# Nanobody substitutions against a Bacillales WYL domain-containing protein

The target was a WYL domain-containing protein from Bacillales.

Target sequence: MHGLLMKCMKRHQLADMIYIGSDGSITKRRVRLLRLRQDSVTAYCFLRQERRTFKIDRILSVRPVYGQEKQPG

Starting nanobody, with both chains numbered sequentially rather than by an antibody scheme: EVQLVESGGGLVQPGGSLTLSCAASGSILPLDVMAWYRQAPGKKRELVAGILTDGNALYMDSVKGRFTISRDNAKNSVYLQMNSLRAEDTAVYYCAAYRFTYDRYYRYWGQGTLVTVSS

Predicted complex (target, then binder):
Amino acid sequence: MHGLLMKCMKRHQLADMIYIGSDGSITKRRVRLLRLRQDSVTAYCFLRQERRTFKIDRILSVRPVYGQEKQPG
Amino acid sequence: EVQLVESGGGLVQPGGSLTLSCAASGSILPLDVMAWYRQAPGKKRELVAGILTDGNALYMDSVKGRFTISRDNAKNSVYLQMNSLRAEDTAVYYCAAYRFTYDRYYRYWGQGTLVTVSS
């Protein structure tokens, strides 16, 4: 997971993230990765237009978005 | 509409094994994530494991190496193989399924199946 996040961030790729919240919810969001730490990543969430910090051990999936900057929101 | 039906719960001795099954039915689009949650008496419901359509899975630390989640996309079913069971695994286990769109998610719950680990 950490290596994939670093690759996406260095390549300036948007990513679709499936994340496990503290309440046990599982959500999907499109993000731009901004800052990678040992146990967390800070990203801009395009749907909510805000920065958020995600715990890496709660990330179920990160998939790069290829050829797409025209997504709504 | 999606309905989830769990089965396979029961009483088991410490160190034993049990397999939970959950079948989804109804007007079904592909379910993006299927998952198992559990709720012990007096505790909050917690995620145990989740699995994507491509088979990628994530486990909570308390069950890694002992539990295996799998899914059969053709049957819209998810399974939890539980090995090396401990008293702290005693809980009602819930199947959950998630469908994501671009701007929201839909979550569906089963009724739960009781797993008791006791001597």
């Amino acid at each position: 997971m950490h290596g994939l996040l670093m690759k996406c961030m260095k390549r300036h790729q948007l990513a679709d993230m499936i994340y496990i919240g503290s309440d046990g919810s599982i959500t999907k969001r499109r993000v731009r990765l901004l800052r990678l730490r040992q146990d967390s990543v800070t990203a801009y969430c395009f749907l909510r237009q805000e920065r958020r910090t995600f715990k890496i051990d709660r990330i179920l999936s990160v998939r790069p978005v290829y050829g797409q900057e025209k997504q709504p929101g | 509409e999606v309905q989830l039906v769990e089965s396979g719960g029961g009483l088991v001795q410490p160190g034993g094994s049990l397999t939970l099954s959950c079948a989804a039915s109804g007007s079904i689009l592909p379910l993006d994530v299927m998952a198992w949650y559990r709720q012990a008496p007096g505790k909050k419901r917690e995620l145990v494991a989740g699995i994507l359509t491509d088979g990628n899975a994530l486990y909570m630390d308390s069950v890694k190496g002992r539990f295996t989640i799998s899914r059969d996309n053709a049957k819209n079913s998810v399974y939890l193989q539980m090995n090396s069971l401990r008293a702290e695994d005693t809980a009602v286990y819930y199947c959950a399924a998630y469908r994501f769109t671009y701007d929201r998610y839909y979550r569906y719950w089963g009724q739960g199946t009781l797993v008791t680990v006791s001597s």

All structures and outcomes below were computed from a structural model, and remain plausible predictions that no measurement has checked.

## 1. G50D

G50D, in the binder's CDR2, made predicted binding much weaker than that of the starting design. The glycine had only grazed target L60, and with aspartate the nanobody could not be placed reliably. A charged group was probably hard to accommodate beside this hydrophobic part of the target. The starting design remained the running best.

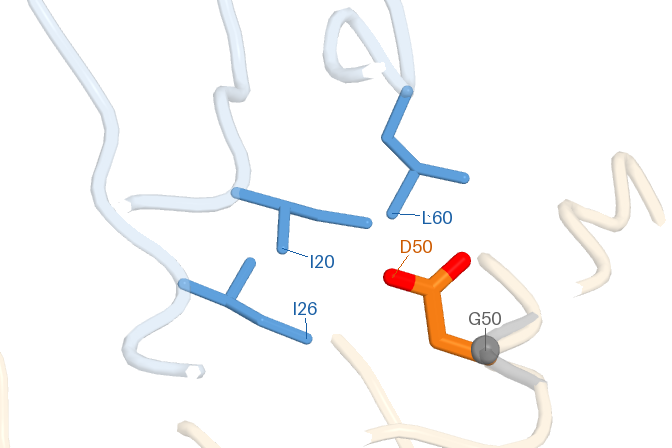
G50D laid onto the earlier pose, with the old residue in gray, the new one in orange and target I20, I26 and L60 in blue. Here and below, any dashes link polar atoms that lie close in one sampled model; only those that persist from model to model count as bonds in the text.

## 2. L52F and F100K

Pairing L52F in CDR2 with F100K in CDR3 weakened predicted binding. Binder L52 had rested against target L60, while F100 had spanned target I18, I26, T27 and K28. The mutant had no dependable pose. Extra bulk at 52 or a positive charge near target K28 could have been responsible, but the two effects could not be separated.

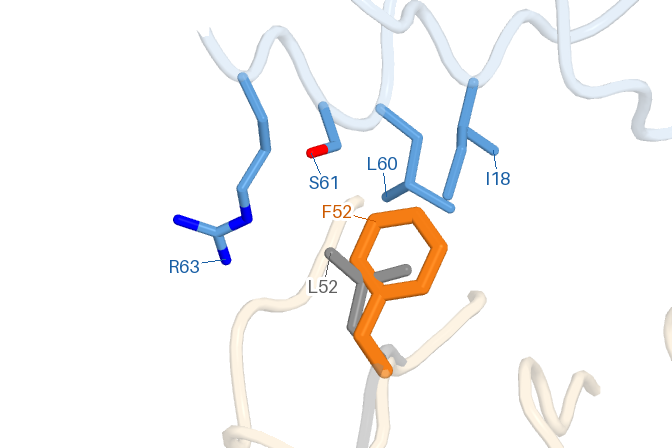
L52F laid onto the earlier pose, with target I18, L60, S61 and R63.

## 3. F100R

With F100R, predicted binding was about the same, and the substitution was not kept. The phenylalanine's packing gave way to an arginine close to the like-charged target K28, and the pose shifted. Binder D54 lost its salt bridge to target R63, and binder D61 approached another acid, target D57. In possible compensation, binder Y98 gained a hydrogen bond to the backbone of target G24, and binder Y105 settled against target I26.

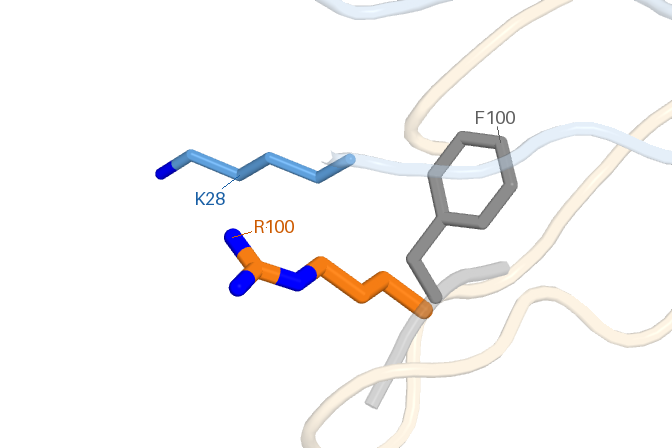
F100R and target K28, with the old binder laid onto the new pose.

## 4. D54E and Y98L

D54E in CDR2 and Y98L in CDR3 together left predicted binding essentially unchanged. Glutamate preserved the salt bridge to target R63. Leucine still lay against target I26 but could not make the tyrosine's hydrogen bond to its backbone, and binder F100 lost its packing with target I26 and T27. The contacts did not explain why these losses cost so little. Neither substitution was retained.

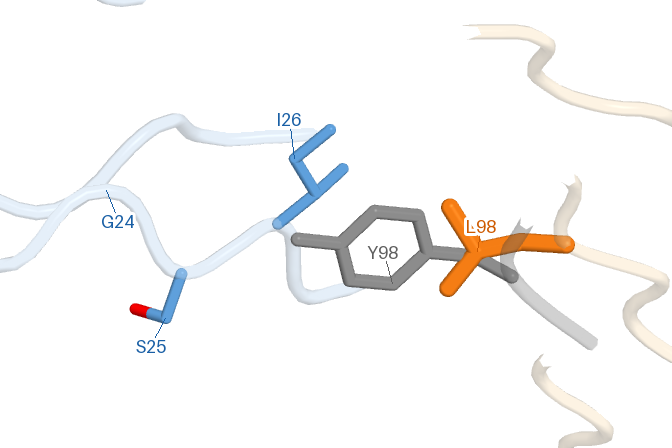
Y98L with target G24, S25 and I26.

## 5. F100Q

Predicted binding was weaker with F100Q. The aromatic ring had covered target I18, I26, T27 and K28, whereas the glutamine mutant found no well-defined position on the target. A polar amide was probably a poor replacement against the two isoleucines, and no offsetting rearrangement was evident, unlike with arginine.

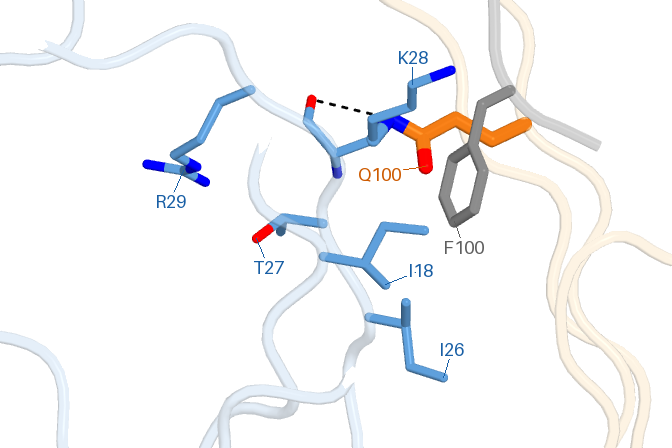
F100Q with target I18, I26, T27, K28 and R29.

## 6. Y98H and Y102D

The CDR3 substitutions Y98H and Y102D made no appreciable difference to predicted binding and were not carried forward. Histidine kept the packing against target I26 without the backbone hydrogen bond, again suggesting that this bond was dispensable. Binder Y102 had only brushed the target's L47, so little was lost when aspartate made no lasting contact.

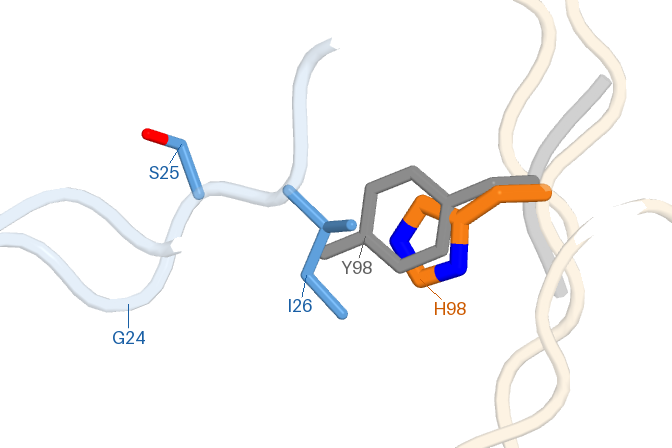
Y98H with target G24, S25 and I26.

## 7. G50F

G50F gave weaker predicted binding. The glycine had made marginal contact with target L60, and the phenylalanine mutant could not be positioned with confidence. Since a hydrophobic ring and an acid had both done worse than glycine, the likely problem at binder position 50 was lack of room, with charge perhaps adding to the penalty for aspartate.

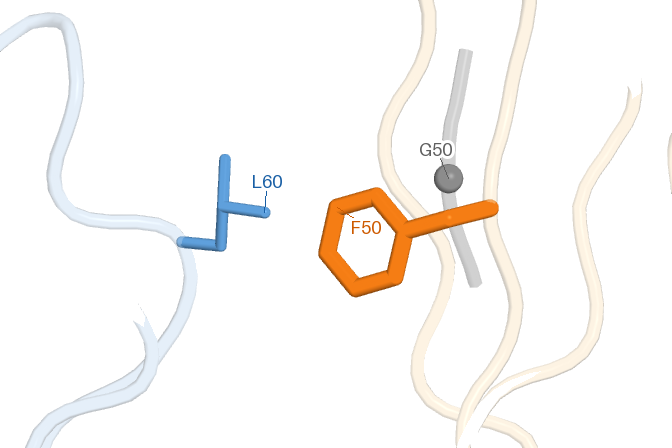
G50F with target L60.

## 8. A35H and L58P

Predicted binding became much weaker when A35H in CDR1 was combined with L58P in CDR2. Binder A35 had just reached target I26, and L58 had leaned on target L60. The mutant's pose was uncertain. Histidine may have crowded the interface, while proline removed the leucine side chain and may have distorted the backbone, but neither was tested alone.

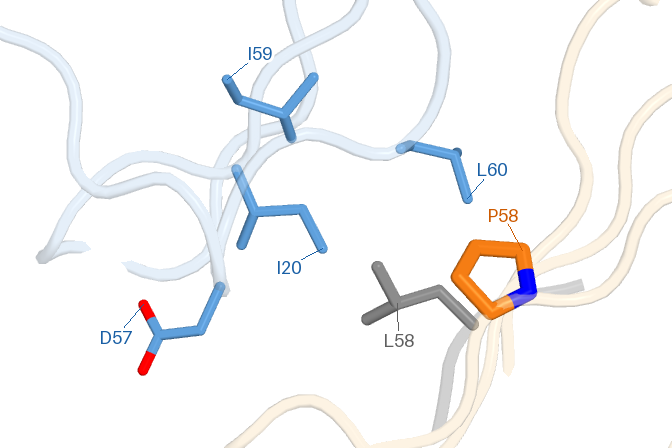
L58P laid onto the earlier pose, with target I20, D57, I59 and L60.

## 9. Y98E

The Y98E mutant was predicted to bind more weakly. Tyrosine had both packed against target I26 and hydrogen-bonded to its backbone, and no reliable complex emerged with glutamate. Leucine and histidine had been tolerated in double mutants without that bond, so the more likely cause was a negative charge next to the hydrophobic isoleucine.

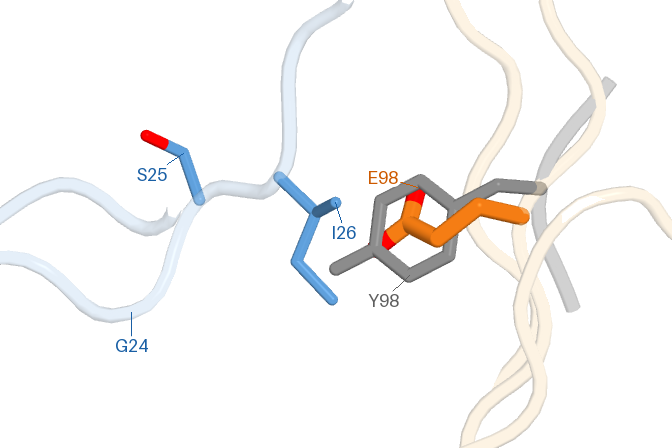
Y98E with target G24, S25 and I26.

## 10. A35W

A35W weakened predicted binding. The alanine's methyl group had lightly touched target I26, and with tryptophan there was no trustworthy pose to inspect. The large indole probably did not fit between the two proteins. A light contact, as here and at binder G50, need not mean that there is empty space to fill.

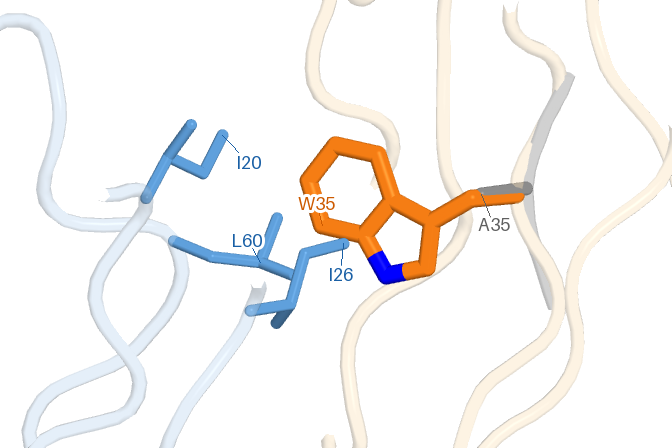
A35W laid onto the earlier pose, with target I20, I26 and L60.

## 11. L52V and D54R

L52V and D54R, both in CDR2, made predicted binding much stronger, and this mutant became the running best. Valine maintained the contact with target L60. Arginine gave up the salt bridge to target R63 and found no stable partner, while binder L58 gained packing against target I59. The shorter valine may have let CDR2 sit more snugly, but this mutant alone could not assign the credit, and the contacts hardly explained so large a gain.

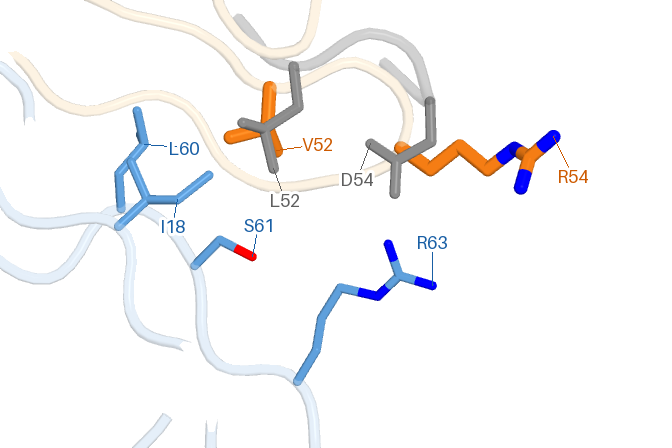
L52V and D54R with target I18, L60, S61 and R63.

## 12. Y105Q

Predicted binding was stronger with Y105Q in CDR3, which joined V52 and R54 in the running best. In the preceding design, the tyrosine had made no consistent contact with the target. Glutamine lay against target K28 and hydrogen-bonded to its backbone. A smaller, flexible polar side chain may have fitted beside this target strand more easily than the bulky ring.

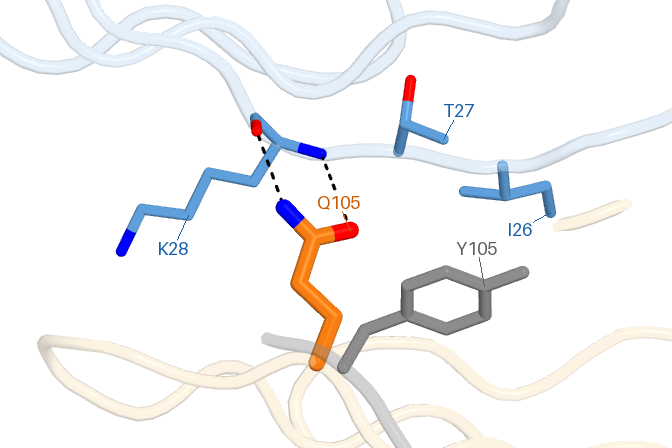
Y105Q with target I26, T27 and K28.

## 13. F100N

F100N left predicted binding much weaker than that of the running best. Asparagine still reached target K28 but lost target I18, I26 and T27, and a new contact between binder V52 and target S61 did not make up for it. As with glutamine, the likely cost was the loss of a broad nonpolar surface over the target's isoleucines.

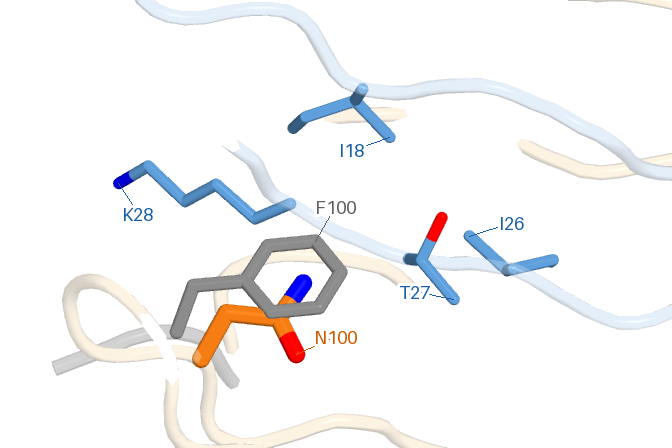
F100N with target I18, I26, T27 and K28.

## 14. L58I

L58I had little effect on predicted binding, so leucine stayed. In the running best, binder L58 lay across target I20, D57, R58, I59 and L60, and isoleucine held all of these except D57. The site apparently accepted either branching pattern in a hydrophobic side chain of this size.

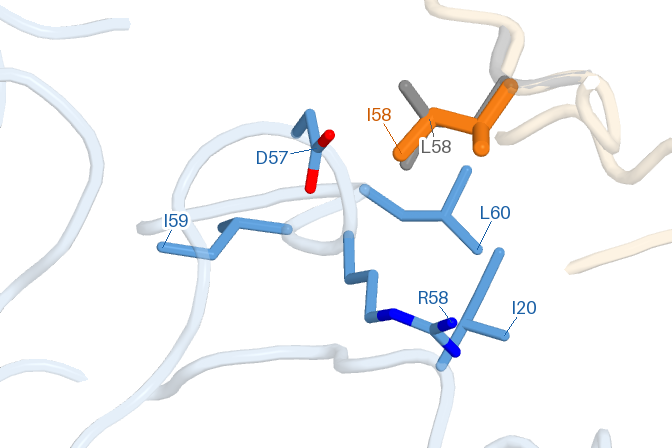
L58I with target I20, D57, R58, I59 and L60.

## 15. L58R and Y98V

Predicted binding held roughly level with L58R and Y98V, and neither was adopted. The arginine packed against target I20, D57 and L60 and hydrogen-bonded to the backbone of target I56, D57 and I59. Valine at 98 lost the tyrosine's contact with target I26, and binder Q105 lost its hydrogen bond to target K28. Gains in CDR2 may have balanced losses in CDR3, although both substitutions could also have been nearly neutral.

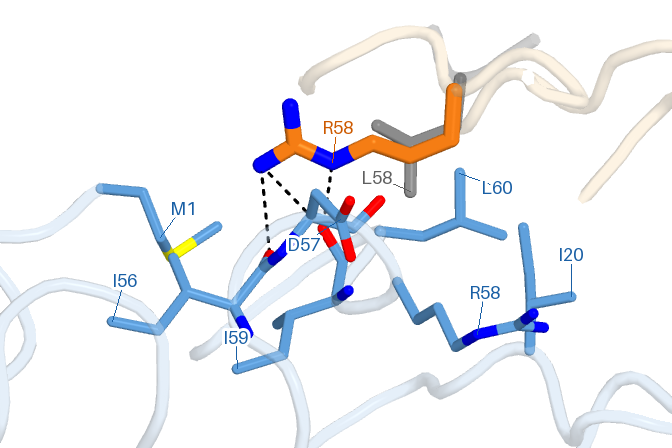
L58R with target M1, I20, I56, D57, R58, I59 and L60.

## 16. Q105H

The Q105H mutant roughly matched the running best in predicted binding, and glutamine was retained. Histidine reproduced both the packing against target K28 and the hydrogen bond to its backbone, and also touched target T27. Both side chains can donate and accept hydrogen bonds, which may have made them interchangeable here.

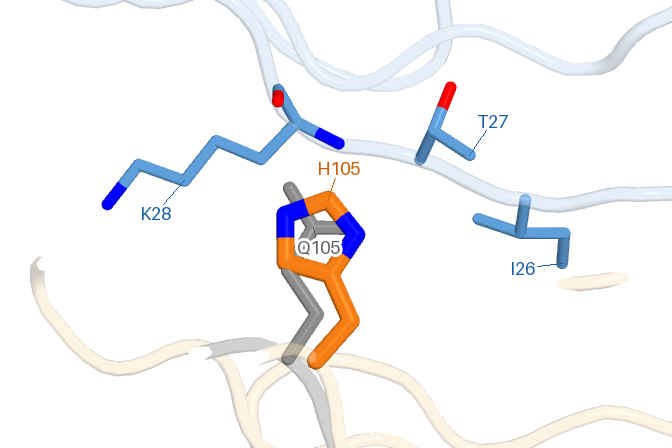
Q105H with target I26, T27 and K28.

## 17. R54D

R54D, a return to the starting residue, strengthened predicted binding and entered the running best. Where arginine had lacked a steady partner, aspartate restored the salt bridge to target R63, and binder V52 gained contact with target S61. Charge complementarity was the likely reason. This also suggested that the gain in mutant 11 had come from L52V in spite of D54R, although L52V was never tested alone on the starting design.

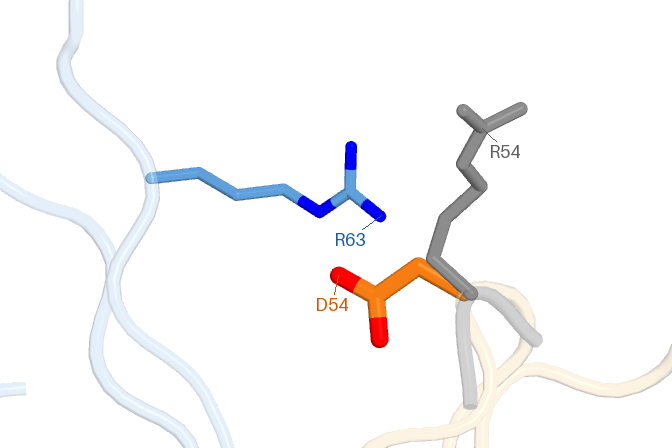
R54D with target R63.

## 18. Q105D

With Q105D, predicted binding barely moved, and the running best kept glutamine. The hydrogen bond to the backbone of target K28 disappeared, and aspartate formed no persistent contact in its place. That bond therefore seemed insufficient to explain the earlier benefit of Y105Q. Replacing tyrosine with a smaller polar residue may have mattered more.

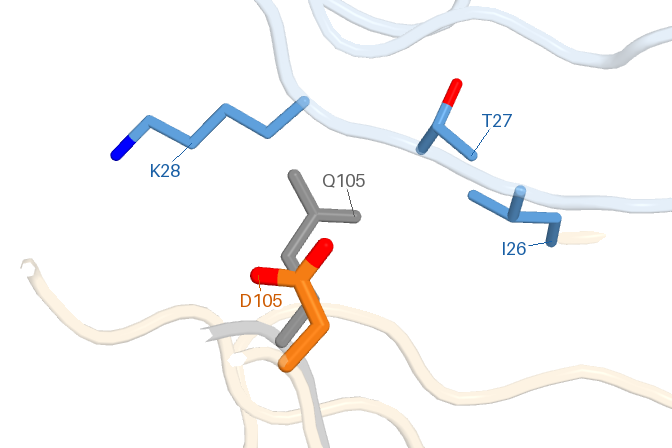
Q105D with target I26, T27 and K28.

## 19. V52I and A57D

V52I and A57D, both in CDR2, produced weaker predicted binding and were dropped. Local contacts changed little: isoleucine met target L60 and S61 as valine had, and binder residue 57 still only skimmed target L60. Elsewhere, the binder's framework L47 lost target I26, and binder L58 lost target I59. The extra bulk or the new charge may have disturbed the nanobody's seating, but their effects were not separated.

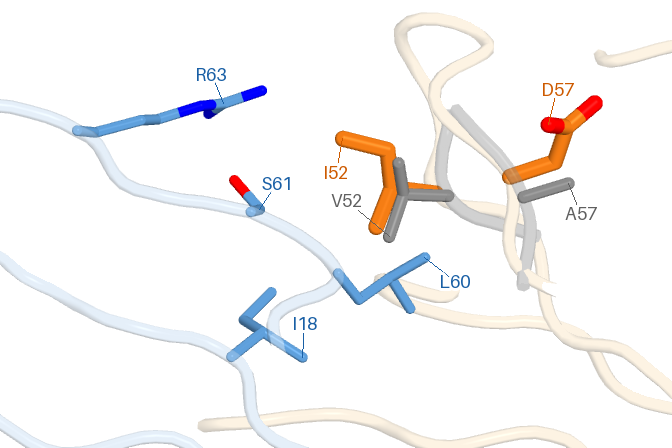
V52I and A57D with target I18, L60, S61 and R63.

## The final design and what the target favored

The best design overall was mutant 17, which differed from the start by L52V and Y105Q. Its predicted binding was much stronger than that of the starting design, and its interface was modelled with confidence.

Final sequence: EVQLVESGGGLVQPGGSLTLSCAASGSILPLDVMAWYRQAPGKKRELVAGIVTDGNALYMDSVKGRFTISRDNAKNSVYLQMNSLRAEDTAVYYCAAYRFTYDRQYRYWGQGTLVTVSS

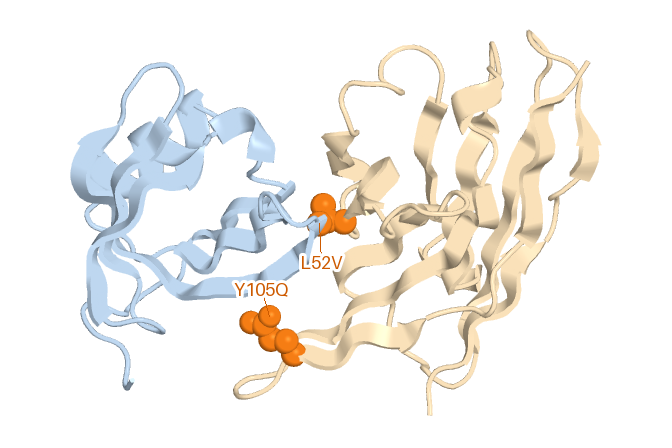
The final complex, with the target in pale blue, the binder in pale orange and the side chains from L52V and Y105Q as orange spheres.

The predictions favored hydrophobic coverage of target I18, I20, I26 and L60, supplied by binder V33, L47, V52, L58, Y98 and F100. Compact valine appeared best at 52. Position 58 accepted leucine or isoleucine, and arginine in a double mutant. Phenylalanine suited 100, where only arginine matched it, with a shifted pose. Tyrosine at 98 could give way to leucine, histidine or valine in double mutants.

Around this core, the predictions favored an acid at binder 54, facing target R63, and a polar residue smaller than tyrosine at binder 105, near target K28. Binder Y37 and N56 hydrogen-bonded to the backbone of target G24 and L60 respectively, although, like V33 and L47, they were never varied.

On the binder, the predictions argued against enlarging A35 or G50, placing glutamate at 98, or replacing F100 with an amide side chain. L52F, F100K, A35H, L58P, V52I and A57D appeared only in pairs with weaker predicted binding, so each was suspect without being individually shown to do harm.